Designing a minibinder against a Cnuibacter physcomitrellae protein

The target is a pyridoxamine 5'-phosphate oxidase N-terminal domain-containing protein from Cnuibacter physcomitrellae.

Target sequence: MRARTFEELGRERYVALTTYRRSGVAVTTPVWIVADGDDLLVVTGAQTGKAKRIRHTPRVTLRGSTVRGRVNERMDSTEGHAEIVTDEAGMAAAERAFREKYGWQFAASAVVENALVRDEAAGRILLRIRPA

Starting binder, 78 residues: HETPAEQKRRVVEIAAERFRELLRGVPPERWEEYAEEYAEGGLQALTHYLERIPGVPVDPDELLSLFENRLEEVIREQ

Folding the sequences together gives this model.
């Protein structure tokens, strides 16, 4: 099987995002994803392991997934370079795109996150992933 | 002192209580539909939250089953 393009990945409901520890050890987590031009966007928690790993190692890999982020190990991975985007307007635009794609499911994720995180400093961040 | 299983149940319960509050504005015939959407959307948040805790293995399918079961109980409790 060939690696998916960024365009193809942007059409998936779930993508397996792999980030790396300083040691090079891979950590794979499921994410929701949207396309933004040639790039991909991911919204995640600011204090997650993936956010911490991207701050020191911006290289990521992506695989399409079949159900709720299950990795299809036979599919080749696609390389990307992740950047954390913190501007308020960019976040608002991304949230509109995610709400458009995922509907009420995205709203529900925000509700649950707010219920779990009492410290508002532990909010969300936007990842912009560019082709390698 | 909390085990990984206890942590998963605790966060699921927090999310389920919020769901209970949301049901007040929803006609009962739509509650199962809302539970399905809430479970799918909420699973993302639950998974991301648990990722912050060292030593808690997360299988999305198992967590979703736990979450869906609890939401069904919330519906029955109304």
């Amino acid at each position: 099987m060939r690696a998916r393009t960024f365009e193809e990945l942007g059409r998936e409901r779930y993508v397996a995002l792999t980030t790396y520890r300083r040691s090079g050890v891979a950590v794979t987590t499921p994410v929701w994803i949207v396309a933004d031009g040639d790039d991909l966007l991911v919204v995640t928690g600011a204090q997650t392991g993936k956010a911490k790993r991207i701050r020191h190692t911006p290289r990521v890999t992506l695989r399409g997934s079949t159900v709720r982020g299950r990795v299809n190990e036979r599919m080749d991975s696609t390389e990307g370079h992740a950047e954390i985007v913190t501007d308020e307007a960019g976040m608002a635009a991304a949230e509109r795109a995610f709400r458009e794609k995922y509907g009420w499911q995205f709203a529900a994720s925000a509700v649950v996150e707010n219920a779990l995180v009492r410290d508002e400093a532990a909010g969300r961040i936007l990842l912009r992933i560019r082709p390698a | 002192h909390e085990t990984p299983a206890e942590q998963k149940r605790r966060v699921v319960e927090i999310a389920a209580e919020r769901f209970r509050e949301l049901l007040r504005g929803v006609p009962p015939e739509r509650w199962e539909e809302y539970a399905e959407e809430y479970a799918e959307g909420g699973l993302q948040a639950l998974t991301h939250y648990l990722e912050r805790i060292p030593g808690v293995p997360v299988d999305p399918d198992e967590l979703l089953s736990l979450f869906e079961n609890r939401l069904e109980e919330v519906i029955r409790e109304q």

The site spans a largely hydrophobic helical face (target W104 to L116), the strands carrying T29 to V31 and V42 to G45, a polar stretch from Q47 to K50, and loops presenting Y14, W32, R68 and R70. The binder lays helices 1 and 2 against it, while helix 3 reaches the two arginines.

Nothing here is measured in a laboratory: every structure and every effect is a computational prediction. Each variant is made from the best design so far, the incumbent, and compared with it. Mutations always refer to the binder.

1. R52F against the incumbent is predicted to be equivalent. Binder R52, on helix 2, only grazes target Q47, T48 and V117. Phenylalanine settles against Q47, but a hydrophobic ring seems to gain little at this polar edge, and the starting design stays.

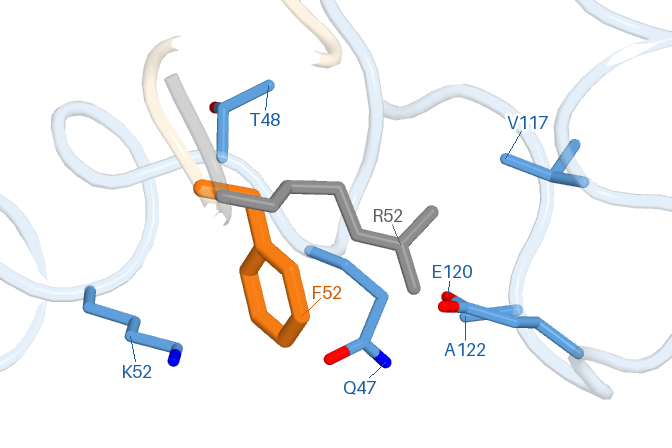
R52F near target Q47, T48 and V117, with the old side chain gray, the new one orange and target residues blue. Throughout, dashed lines are the polar contacts of just the one model drawn; the text goes by what most predictions agree on, which may be fewer bonds.

2. Think of E37Y with E40T as a large downgrade in predicted binding. On helix 2, E37 lies against target W104 and hydrogen bonds to Q105, while E40 hydrogen bonds to target Y14 and forms a salt bridge with R68. Without these carboxylates the variant has no reliable placement. Losing that polar anchoring is the likely cause, though I cannot separate the two mutations.

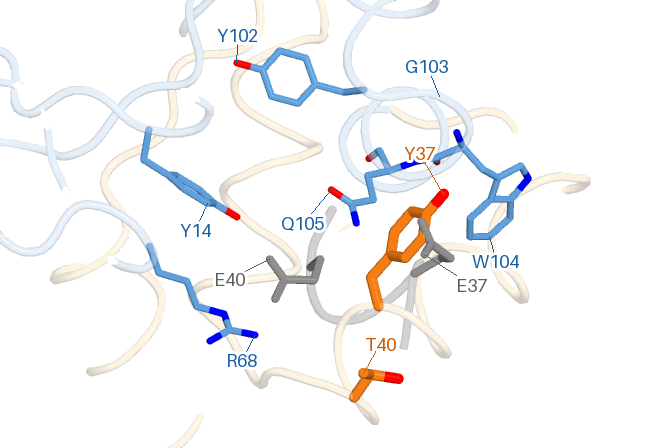
E37Y and E40T laid onto the earlier design's pose, near target Y14, R68, W104 and Q105.

3. Here is what A45T with R52E does: it leaves predicted affinity about unchanged. A45, on helix 2, sits against target S109, V112 and E113; threonine keeps the last two and hydrogen bonds to the S109 backbone. E52 meets target T48 and bonds to the G49 backbone, and binder H48 gains a bond to the target P30 backbone. These extra bonds bring no net benefit, and the pair is set aside.

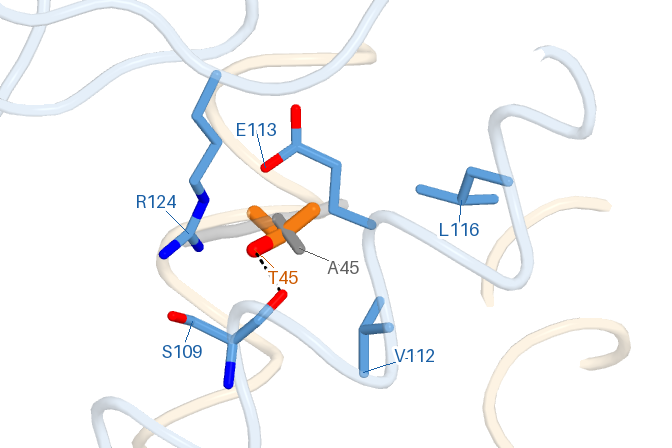
A45T beside target S109, V112 and E113.

4. R52H, compared with the incumbent, is computed to be equivalent. Histidine replaces arginine's glancing contacts with packing on target Q47 and T48 and a hydrogen bond to the Q47 backbone. Binder Y38 also picks up target A108. Closer contact at position 52 is apparently not enough in itself, and the incumbent stands.

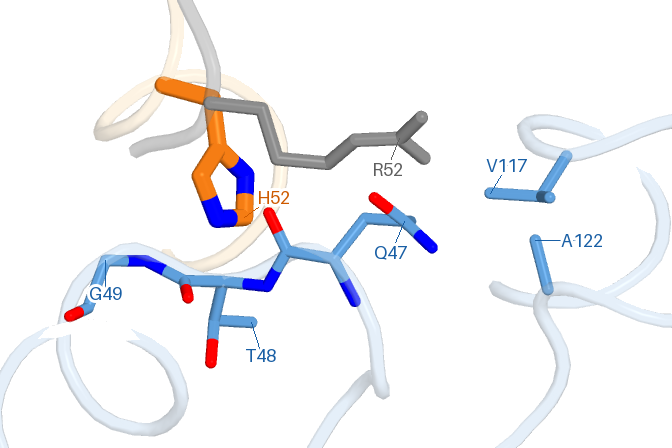
R52H beside target Q47, T48 and G49.

5. G41D with L64G amounts to a steep downgrade in modelled binding. G41, on helix 2, skims target W32, Q105, A108 and S109, and L64, on helix 3, rests on target R68. The variant cannot be docked with confidence. Aspartate may force charge and bulk into a narrow gap, while glycine removes the leucine contact and could loosen helix 3. Either might be responsible.

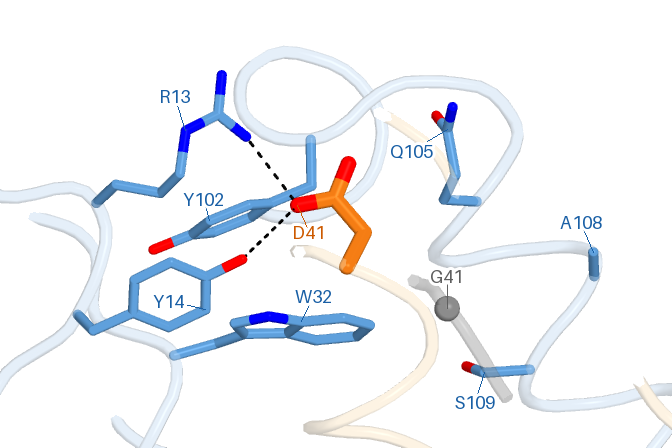
G41D among target W32, Q105, A108 and S109.

6. L46K sharply lowers predicted affinity. The helix 2 leucine nestles against target V112 and L116, and with lysine there no dependable complex emerges. This single mutation suggests that the patch needs a hydrophobic partner: it offers nothing to repay the cost of stripping water from a charged amine.

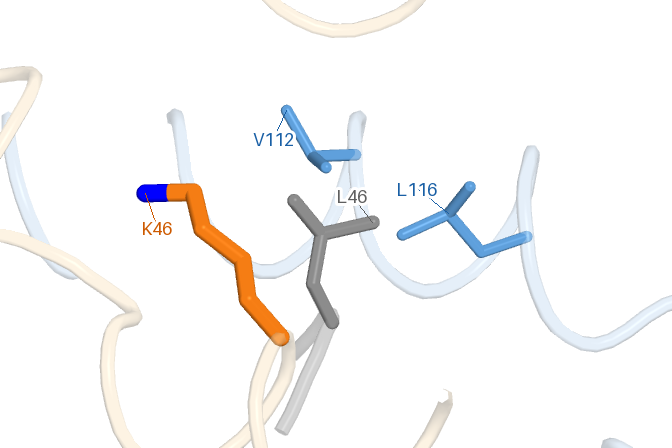
L46K facing target V112 and L116.

7. L46E with Y49H is predicted to be far worse than the incumbent. L46 covers target V112 and L116, and Y49, a helical turn along, covers L116 and V117. Again the binding mode is unresolved. A charge of either sign at 46 looks unwelcome, although here the smaller, more polar histidine may share the blame.

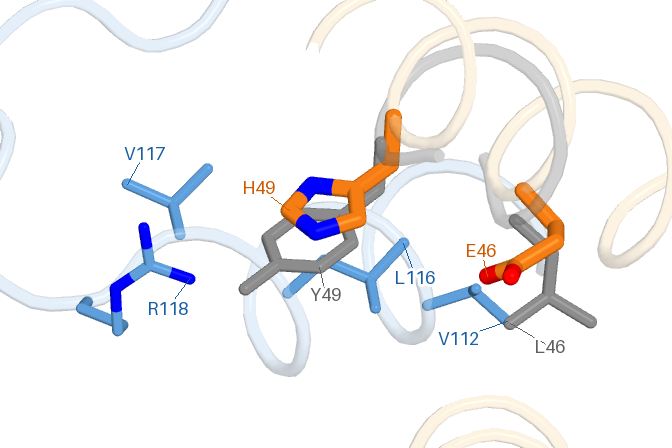
L46E and Y49H near target V112, L116 and V117.

8. Consider G42N with A45R a major downgrade in expected binding. G42 lightly brushes target A108, S109 and V112, and A45 fits against S109, V112 and E113. The larger pair leaves no credible pose. Arginine could in principle pair with E113, but I suspect the two helices run too close here to admit so much bulk.

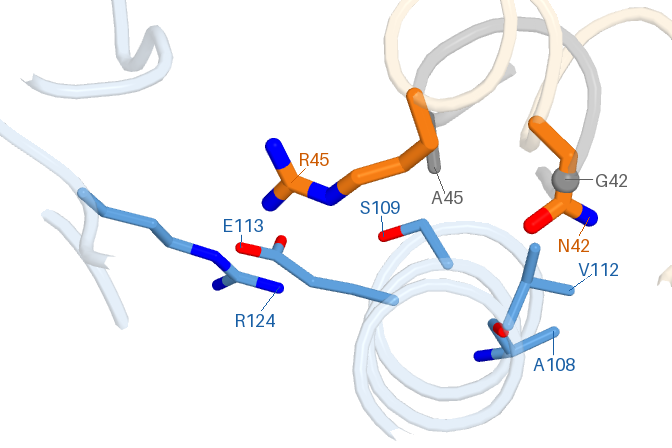
G42N and A45R against target A108, S109, V112 and E113.

9. V12A keeps computed affinity about where it is. Neither valine nor alanine at this helix 1 position makes lasting contact with the target, which probably explains the indifference. Binder Y38 gains target A108 and binder L43 gains target R68, without apparent benefit. The starting design remains the incumbent.

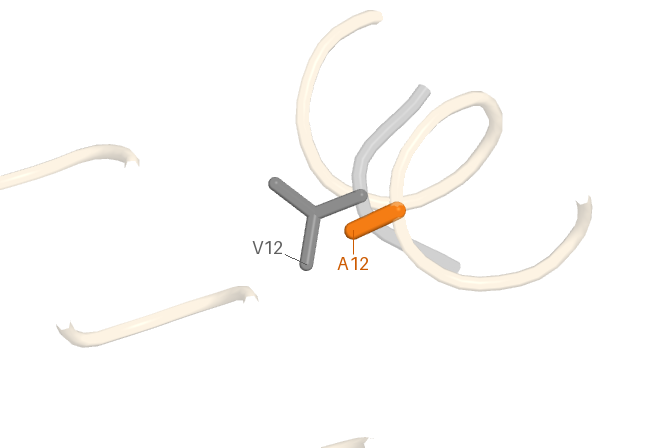
V12A, with no target residue close enough to be drawn.

10. R52E alone, set against the incumbent, is predicted to be better. Where arginine made only passing contacts, glutamate hydrogen bonds to the target G49 backbone. Binder H48 also bonds to the target P30 backbone, and binder D59 forms a salt bridge with target R70. An acid plausibly suits this spot near target K50 and R53, since merely removing arginine gave nothing with phenylalanine or histidine. A45T may therefore have masked the gain in variant 3. R52E is carried forward.

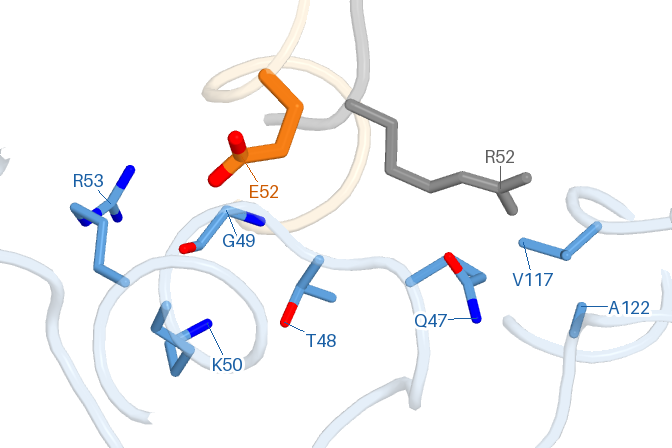
R52E near target G49, K50 and R53.

11. Think of Q44Y as an upgrade to predicted binding. Glutamine, in the middle of helix 2, lies only against target W32. Tyrosine packs against V31, W32 and S109 and hydrogen bonds to the backbones of W32 and V43. The ring seems to fill space between the target's strands and helix, with its hydroxyl satisfying main-chain groups there. Q44Y joins R52E in the incumbent.

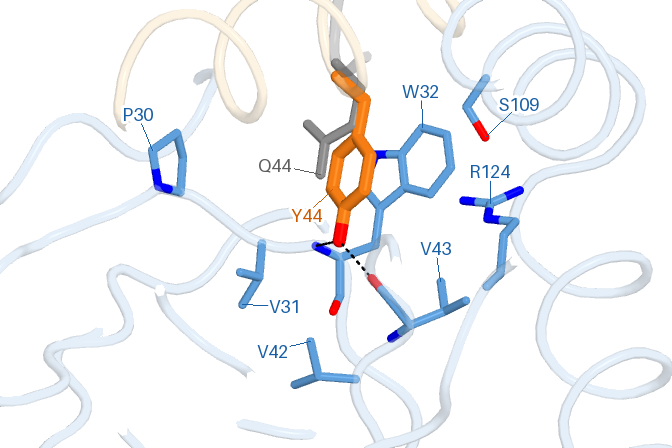
Q44Y among target V31, W32, V43 and S109.

12. Here is what Y44E with E52N does: it lowers predicted affinity. E44 retains only target W32, giving up tyrosine's other packing and both backbone bonds. N52 trades target T48 and the G49 bond for contact with Q47, and binder H48 loses its P30 bond while moving against target T44. Both recent gains are disturbed at once, so their shares are unknown. The incumbent keeps Y44 and E52.

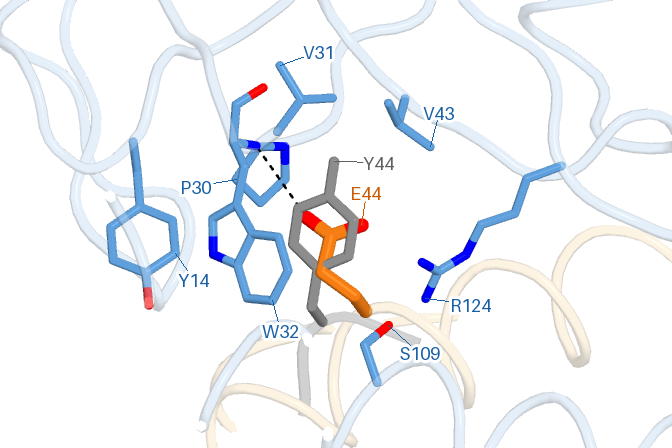
Y44E beside target V31, W32, V43 and S109.

13. H48E with I53V is modelled as better than the incumbent. H48, on helix 2, hydrogen bonds to target K50 and the P30 backbone. Glutamate instead forms a salt bridge with K50, packs against target T44, and bonds to both T44 and the G45 backbone. Binder Y44 also gains target Y14. Loop residue 53 has no persistent target contact before or after, so the well-partnered carboxylate is the likelier contributor, though it is not tested alone. Both mutations are carried forward.

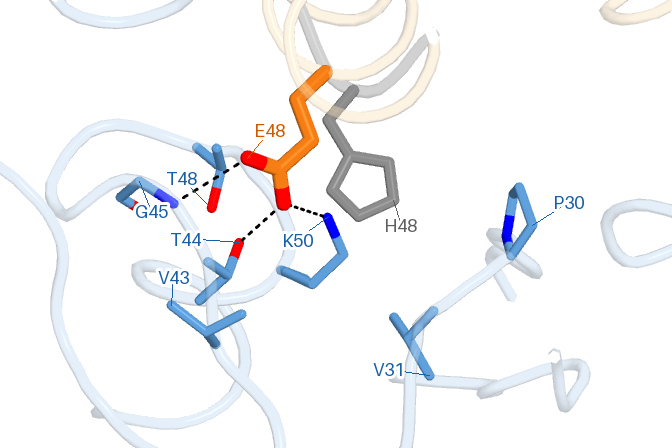
H48E beside target T44, G45 and K50.

14. Take E37A with T47R as a severe downgrade in computed binding. Alanine cannot supply E37's hydrogen bond to target Q105 and offers far less surface to W104. T47, also on helix 2, has no stable target contact, but arginine adds bulk and positive charge facing an already basic site. No trustworthy pose results. This echoes variant 2, yet E37 is changed in company both times, so its importance remains an inference.

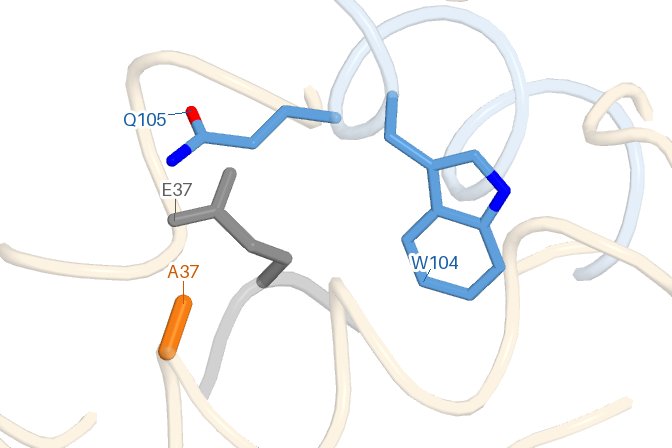
E37A laid onto the earlier design's pose, next to target W104 and Q105.

15. E48Y with E51D cuts predicted affinity heavily. Y48 leans on target T44 and T48 but lacks glutamate's hydrogen bonds and its salt bridge to K50. Shortening E51, on helix 2, loses its contact with target T29. Farther off, binder E37 lets go of target Q105, and binder Y44 of target Y14. Ring packing appears a poor substitute for the polar network, although D51 may contribute too.

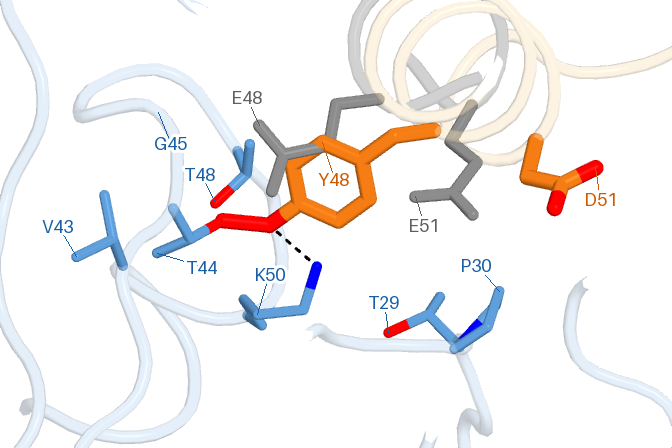
E48Y and E51D near target T29, T44, T48 and K50.

16. G42A against the incumbent is predicted to be far worse. Alanine grazes target A108, S109 and V112 just as glycine does, so the local contacts do not explain it. Helix 1, however, changes its grip: binder I14, A15 and R18 lose target L116, V112 and A115 respectively. Binder Q7 now meets L116, and binder R10 bonds to the A115 backbone while approaching the like-charged target R118. I infer that even a methyl group disturbs how the helices seat, consistent with the asparagine in variant 8.

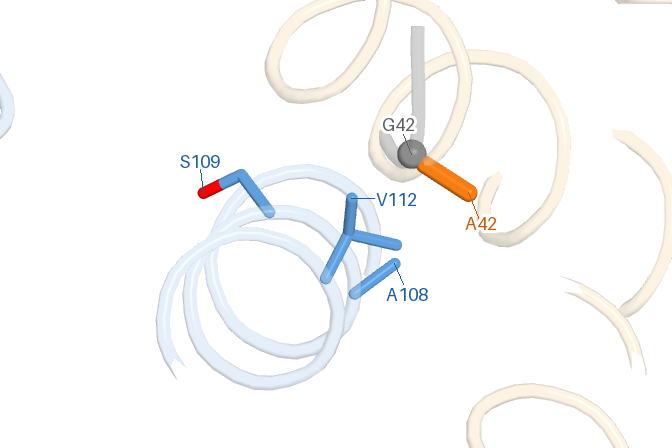
G42A facing target A108, S109 and V112.

17. Think of Y38F as neutral for predicted binding. The helix 2 tyrosine rests on target A108 and V112; phenylalanine keeps both and adds V111. The ring seems to do the work on this hydrophobic surface, with the hydroxyl dispensable. The incumbent retains tyrosine.

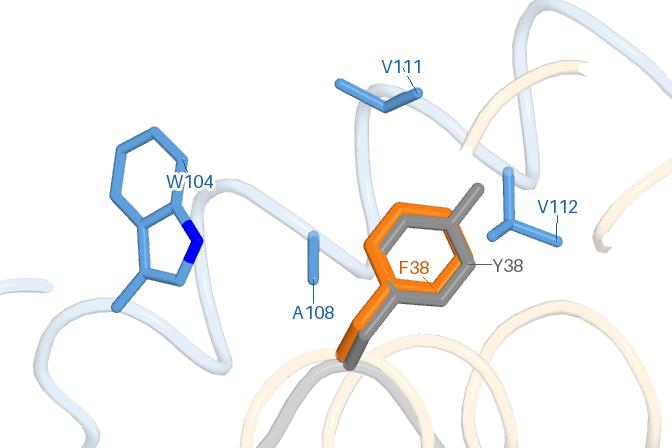
Y38F against target A108, V111 and V112.

The best design carries Q44Y, H48E, R52E and I53V. It is predicted to bind far better than the start, and its interface is modelled with confidence.

Final sequence: HETPAEQKRRVVEIAAERFRELLRGVPPERWEEYAEEYAEGGLYALTEYLEEVPGVPVDPDELLSLFENRLEEVIREQ

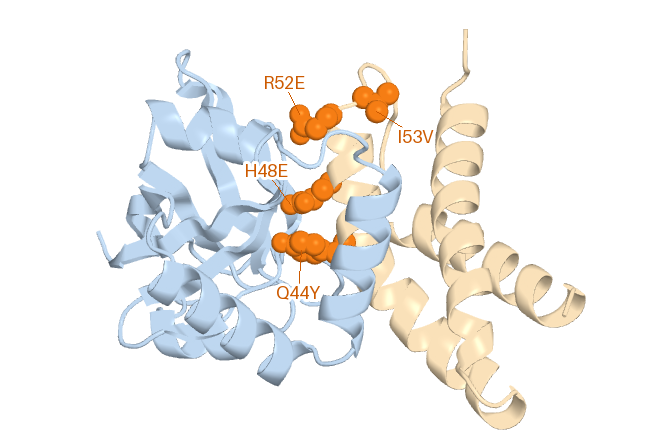
The final complex, with the target pale blue, the binder pale orange and side chains that differ from the start as orange spheres.

The predictions favor a close hydrophobic fit along the target's helical face. Binder L46 covers target V112 and L116, supported by V11, I14, A15 and Y49, and either tyrosine or phenylalanine serves at 38. Where the helices approach, they favor glycine at 42 and probably small residues at 41 and 45. At 44 they favor tyrosine, which packs beside target W32 and bonds to the backbone.

Around that core, the predictions favor acids: E48 for target T44, G45 and K50, and E52 for the target G49 backbone. Binder E37 at target Q105, E40 at R68 and D61 at R68 and R70 also look worth keeping, though none is tested alone. They disfavor charge at 46, any added bulk at 42, and combinations that strip out the interface glutamates.